Point mutations in a minibinder against DNA-binding protein HU

The target was DNA-binding protein HU from Gammaproteobacteria.

Target sequence: MRKPDLVDAIADRTDLTKDKATDALNVLLDEITKALERKESVNLIGFGSFESRERGARMGKNPQTGEPIQIKASTTVGFKPGKALKEAVND

Starting binder sequence: SNSTNELLVLIIINLLVLAKEPEVLKVAFDLAKRAKLSKKEKKKIRKELKKHVSKEHYDRLKKLAKKNGVDIFAGDDDDQ

Computed backbone of the complex, before any changes:
């Protein structure tokens, strides 16, 4: 399923035009992205939460040489399903 | 229950909660105008907003909704 398929599903289920469904989806995705860039969590009411997870810089070992190397700080994105979503996928 | 109305109400709530820019608010308000929401659905939106946004942000949304001809905050004075 691709983004245009989601737009069509929204338009069909809400009686919105494709233009309005596209606007709603794009704005929602952009706001989620912007919040995660700021290291904030995003709670989508009725669905679930996105969160940024940070790992600090640390020392590791080169697996080929055994010599110390610095592993850069990184950020990942996690998703925690809400109650309604958990119930939907189990029935 | 009517799944069409439930989905649209959730979309409106989430857009209003996430809104930091006028463009987001314009999308959410336009959806609210089209939805022809019942009094019960409007009350649900207000209740969820009060839970998830600051009072200052809520009051800003109320003023902007009125300015844009959106009546989702009609009856809010009776809730307080």
């Amino acid at each position: 399923m691709r983004k245009p398929d989601l737009v069509d599903a929204i338009a069909d289920r809400t009686d919105l035009t494709k233009d309005k469904a596209t606007d709603a989806l794009n704005v929602l995705l952009d706001e989620i992205t912007k919040a995660l860039e700021r290291k904030e969590s995003v709670n989508l009411i009725g669905f679930g939460s996105f969160e940024s997870r940070e790992r600090g810089a640390r020392m590791g070992k080169n697996p080929q040489t055994g010599e110390p190397i610095q592993i850069k700080a990184s950020t990942t994105v996690g998703f925690k399903p809400g109650k309604a979503l958990k119930e939907a996928v189990n029935d | 229950s009517n799944s069409t109305n439930e989905l649209l109400v959730l979309i409106i709530i989430n857009l209003l909660v996430l809104a930091k820019e006028p463009e987001v608010l314009k999308v959410a308000f336009d959806l609210a105008k089209r939805a022809k929401l019942s009094k019960k659905e409007k009350k649900k939106i207000r209740k969820e907003l009060k839970k998830h946004v600051s009072k200052e942000h809520y009051d800003r949304l109320k003023k902007l909704a009125k300015k844009n001809g959106v009546d989702i905050f009609a009856g809010d004075d009776d809730d307080q």

None of these binders was made or tested, so all structures and binding effects are predictions.

The first design carried L7I, in the binder's first helix, where Leu7 lay against target Arg13 and Thr14. Compared with the starting sequence, which served as the running best, its predicted binding was judged worse. No reliable bound structure emerged. Isoleucine is as hydrophobic as leucine but branches closer to the backbone, so the cost may have come from shape or from a lower preference for helices.

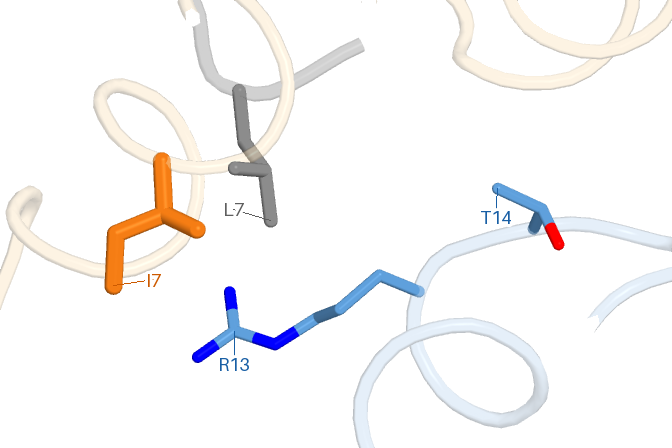
L7I beside target Arg13 and Thr14, with the old side chain in gray, the new one in orange and target residues in blue. These views use one predicted model apiece and draw its polar contacts as dashes; the discussion ignores those that don't recur across predictions.

Next door, L8F replaced a binder leucine that touched target Thr14. In the prediction, this variant seemed to bind less strongly than the running best. Its placement on the target was uncertain, but a rigid aromatic ring may have fitted poorly into the space that leucine had occupied.

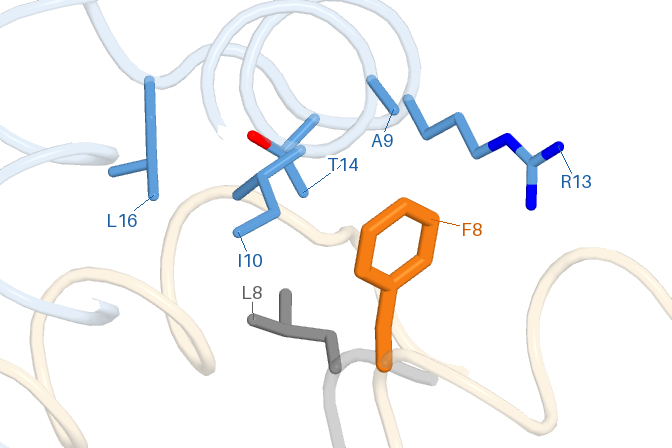
L8F with target Ala9, Ile10, Arg13, Thr14 and Leu16.

H52V changed the binder's third helix, where His52 rested on target Ile45. Our model estimated that the mutation diminished binding, and it could not settle on a bound arrangement. Valine might seem a natural partner for isoleucine, but perhaps it lacked the shape or polarity of the histidine ring.

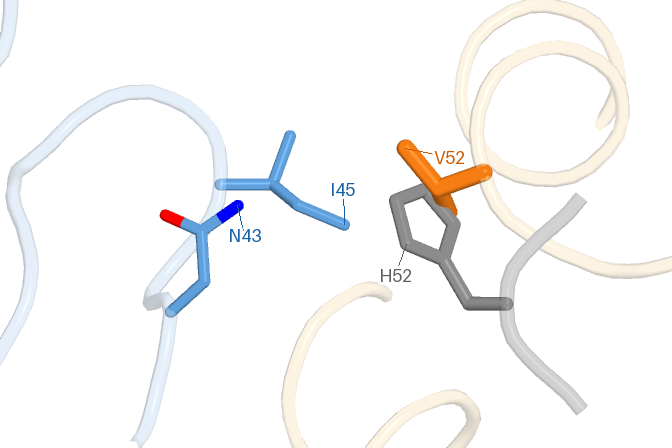
H52V with target Asn43 and Ile45.

I13K put a lysine in the first helix in place of binder Ile13, which only grazed target Ile45. The modelled interaction kept roughly the strength of the running best. Lys13 lay against Ile45 and hydrogen-bonded to its backbone. Elsewhere, binder Leu8 picked up target Ile10 and Arg13, and binder Leu10 reached target Phe47, while binder Leu31 lost target Leu16. The gains and the loss may have offset each other, and the mutation was not kept.

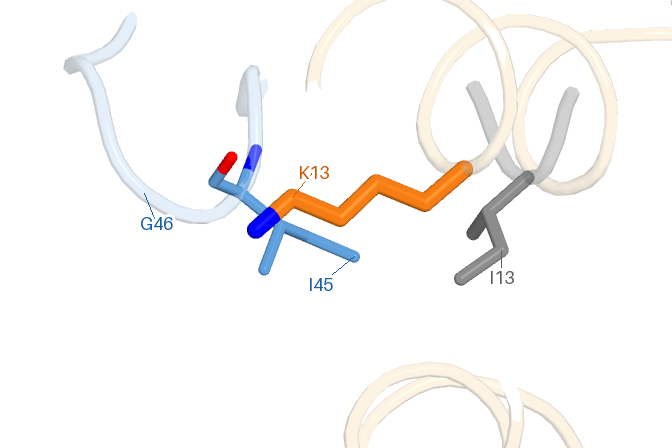
I13K with target Ile45 and Gly46.

L15F enlarged binder Leu15, a first-helix residue nestled against target Val27 and Leu28. Set against the running best, its computed binding came out worse. No dependable view of the new contacts was available. The side chain was still hydrophobic, which suggests that this patch was sensitive to size and shape.

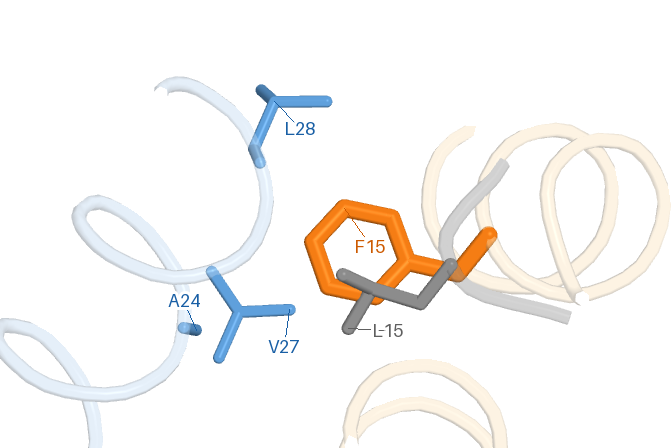
L15F with target Ala24, Val27 and Leu28.

L15K gave the same leucine's place, beside target Val27 and Leu28, to a lysine. This variant appeared to bind far less strongly than the running best in the model, which could not position it with confidence. A likely reason is that a charge pressed against nonpolar side chains gives up its surrounding water and gets no partner in return.

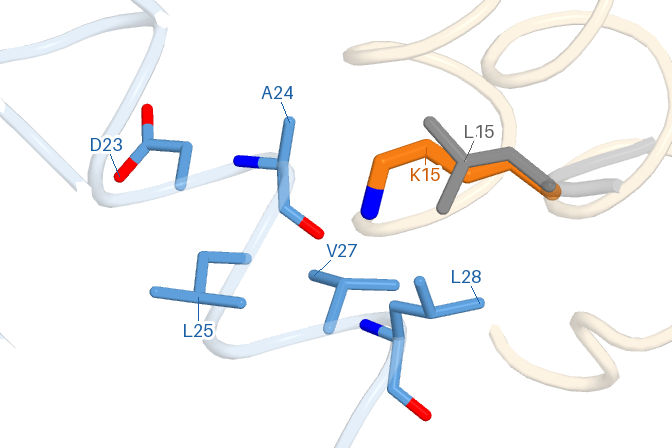
L15K laid onto the earlier design's pose, with target Asp23, Ala24, Leu25, Val27 and Leu28.

K20D reversed a charge in the loop after the first helix, where binder Lys20 touched the similarly positive target Arg38. By our model's estimate, binding was essentially unchanged. Asp20 made no lasting contact with the target, so any relief from repulsion may have been cancelled by the lost packing. Lysine stayed in the running best.

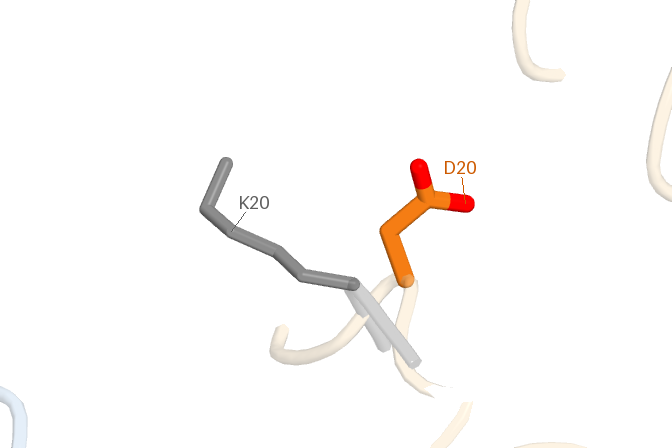
K20D with the old binder laid onto the new pose and no target residue near enough to draw.

D30N removed the charge from binder Asp30, which formed a salt bridge from the second helix to target Lys20. The predicted interaction lost strength against the running best, and the bound geometry was left unclear. Asparagine is close to aspartate in size but cannot form a salt bridge, so the negative charge was probably what mattered.

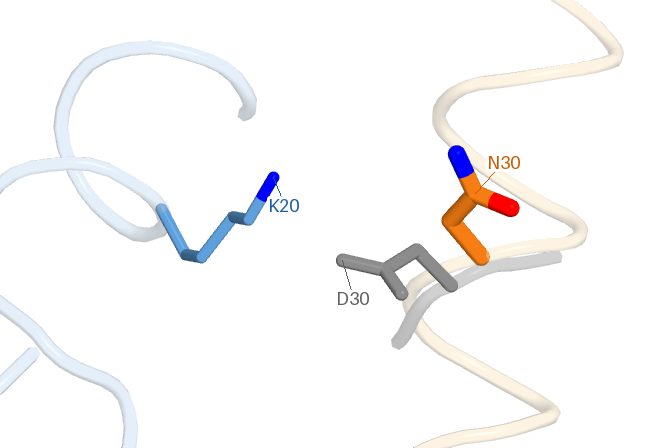
D30N with target Lys20.

E21I altered the loop residue Glu21 of the binder, which only brushed target Lys34. Weighed against the running best, the variant was predicted to bind worse, and it gave no trustworthy complex. So faint an original contact does not explain the result, although glutamate may have helped through longer-range attraction or by suiting the loop.

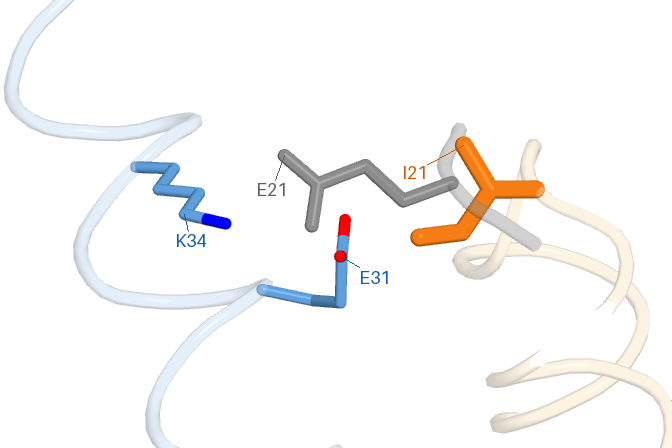
E21I with target Glu31 and Lys34.

R34D reversed the charge of binder Arg34, which sat in the second helix close to the positive target Lys20. It seemed from the prediction that this variant bound more strongly than the running best. Asp34 formed a salt bridge with that lysine, one helical turn from binder Asp30. Turning a repulsion into an attraction was the likely source of the gain, and the R34D design became the running best.

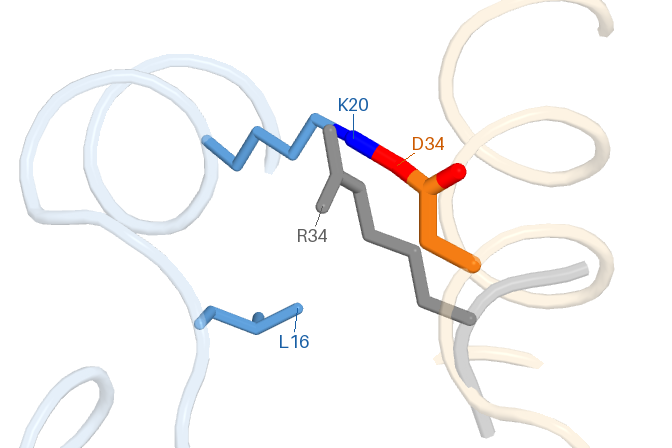
R34D with target Leu16 and Lys20.

On that background, L8N replaced binder Leu8, which now touched both Thr14 and Leu16 of the target. Our model estimated that this greatly diminished binding, and it offered no firm placement for the binder. A short, polar asparagine probably could not cover the same nonpolar surface. Together with L8F, this pointed to a need for both leucine's shape and its hydrophobicity.

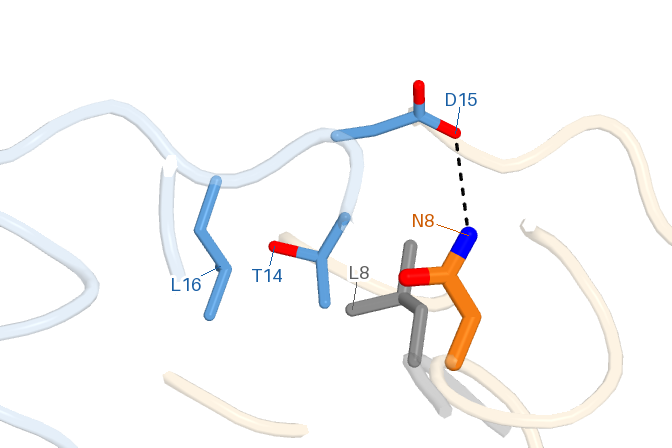
L8N with target Thr14, Asp15 and Leu16.

N14L changed binder Asn14, in the first helix, which lay against target Leu44 and Ile45 and hydrogen-bonded to the backbone of Ile45. The computed interaction lost a great deal of strength against the running best. The new contacts could not be established. Although the neighbors were hydrophobic, a leucine side chain cannot hydrogen-bond, and it may have left a target backbone group covered and unpaired.

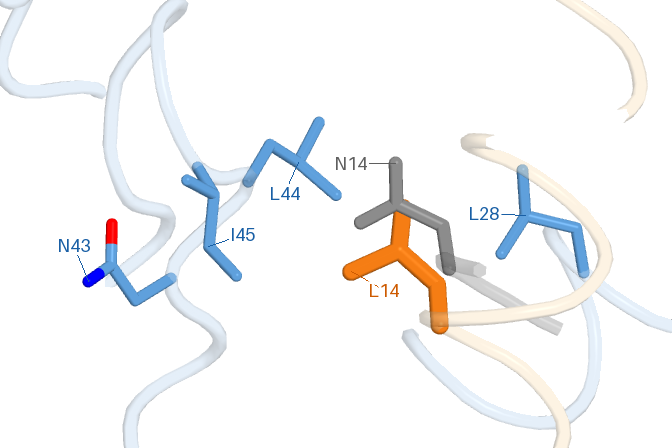
N14L with target Leu28, Asn43, Leu44 and Ile45.

L31D added another acidic residue to the second helix, replacing binder Leu31, which leaned on target Leu16. Next to the running best, its predicted binding was judged far worse, with no convincing bound structure. Aspartate presumably removed a hydrophobic contact, and it may also have crowded negative charge between binder Asp30 and Asp34.

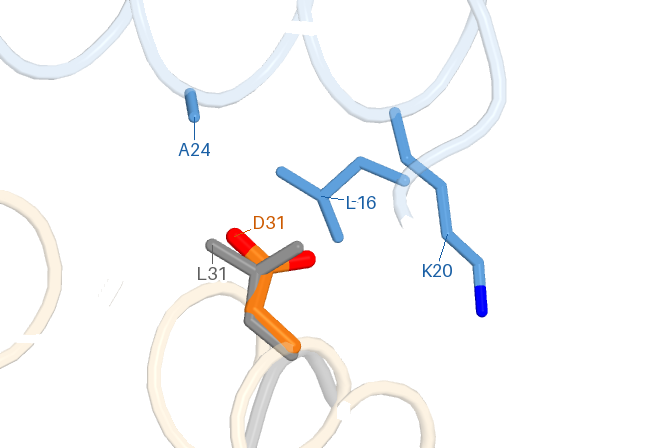
L31D with target Leu16, Lys20 and Ala24.

L7N returned to binder Leu7 and its contacts with target Arg13 and Thr14. As modelled, the variant seemed to bind less strongly than the running best. Asn7 made only glancing contact with those two residues. Since isoleucine had also fallen short, leucine's particular shape and reach probably let it lie against their nonpolar portions.

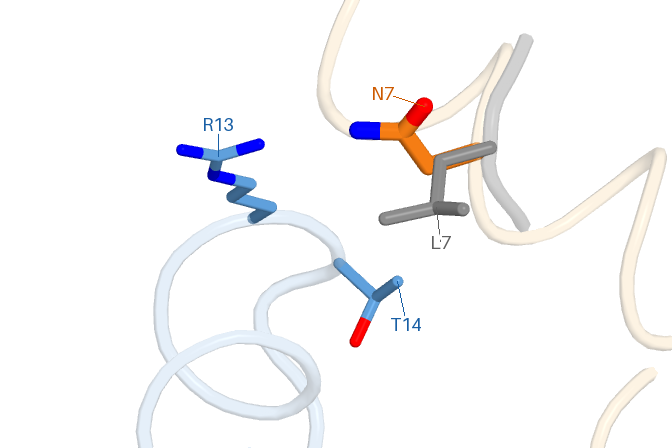
L7N with target Arg13 and Thr14.

V24K placed a lysine early in the second helix, where binder Val24 touched target Val27 and Glu31. Our model estimated that it boosted binding greatly. Lys24 kept the contact with target Val27 and formed salt bridges with target Asp30 and Glu31, while binder Leu18 gained a contact with that same glutamate. Lysine's hydrocarbon stem apparently stood in for valine while its charged tip reached the two acids, outweighing the nearby positive charge of target Lys34. V24K joined R34D in the running best.

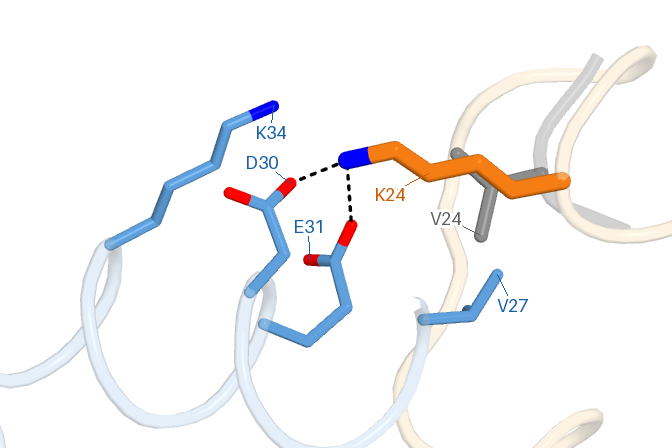
V24K with target Val27, Asp30, Glu31 and Lys34.

H52L swapped binder His52, still resting on target Ile45, for leucine. The predicted interaction was weaker than that of the running best. Leu52 also touched Ile45, so the contacts alone do not explain the loss. With valine and leucine both disfavored, histidine's flat ring or its polarity may have been useful.

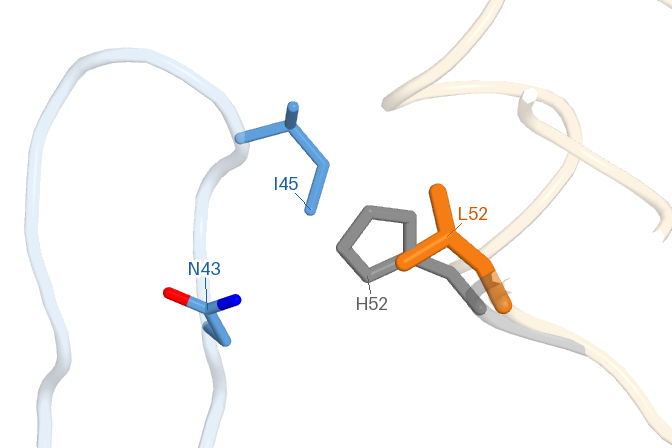
H52L with target Asn43 and Ile45.

N14V put valine in place of binder Asn14, which still touched target Leu44 and Ile45 and bonded to the latter's backbone. In comparison with the running best, its computed binding was judged far worse. Where the binder sat remained uncertain. Two hydrophobic replacements of different sizes had now fared alike, making the lost hydrogen bond the likeliest common cause.

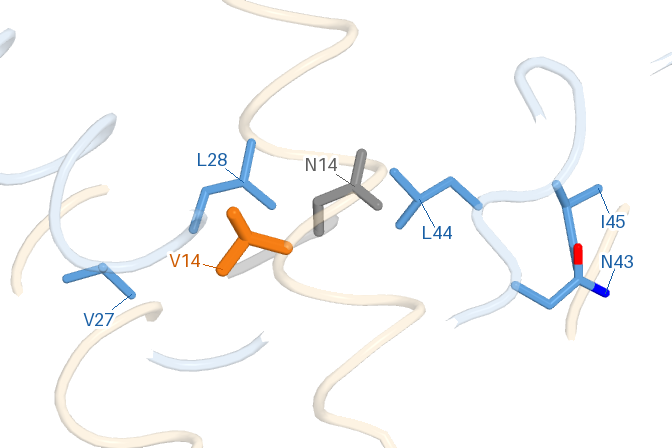
N14V with target Val27, Leu28, Asn43, Leu44 and Ile45.

L31D was tried again with V24K present, when binder Leu31 touched both Leu16 and Lys20 of the target. The variant seemed, by prediction, to bind far less strongly than the running best, and no reliable complex was obtained. Neither the nearby target lysine nor the salt bridges of binder Lys24 appeared to make up for the lost hydrophobic packing.

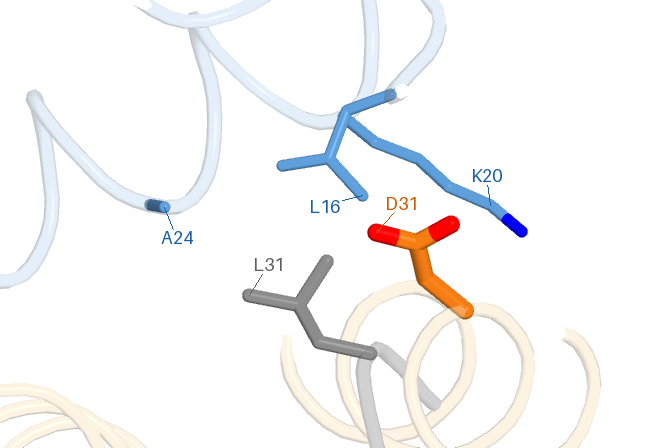
L31D laid onto the earlier design's pose, with target Leu16, Lys20 and Ala24.

The best design overall was V24K/R34D, which had a confidently modelled interface and was predicted to bind far better than the start.

Its sequence: SNSTNELLVLIIINLLVLAKEPEKLKVAFDLAKDAKLSKKEKKKIRKELKKHVSKEHYDRLKKLAKKNGVDIFAGDDDDQ

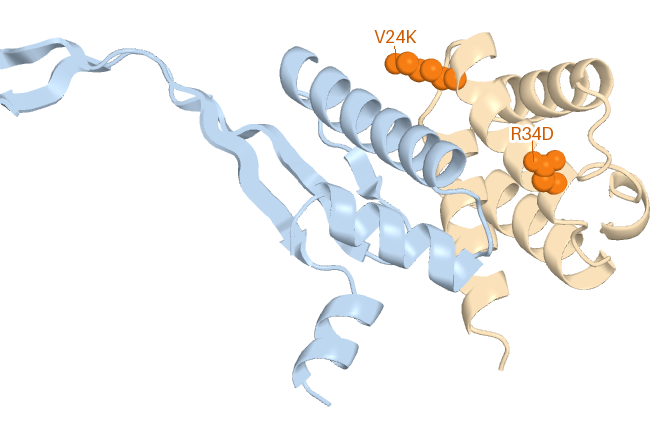
The whole V24K/R34D complex, with the target in pale blue, the binder in pale orange and the mutated side chains as orange spheres.

Against this target, the predictions favored a hydrophobic face built largely from leucines. Binder Leu7 and Leu8 covered target Arg13, Thr14 and Leu16, binder Leu15 met target Ala24, Val27 and Leu28, and binder Leu31 lay on target Leu16 and Lys20. Around target Ile45, they favored binder Asn14, with its hydrogen bond to the backbone, and binder His52. Binder Thr4, Leu10, Val17, Leu18 and Val27 also made contact but were never varied, so their preferences remained unknown.

Around that face, the predictions favored complementary charges: acids at binder positions 30 and 34 near target Lys20, although only Asp34 held the salt bridge in the best design, and lysine at binder position 24 facing target Asp30 and Glu31. They also preferred glutamate to isoleucine at binder position 21, while I13K and K20D made little difference. They argued against reshaping the leucines with isoleucine at position 7 or phenylalanine at 8 and 15, and most strongly against polar or charged replacements at binder positions 8, 15 and 31 and hydrophobic replacements for Asn14.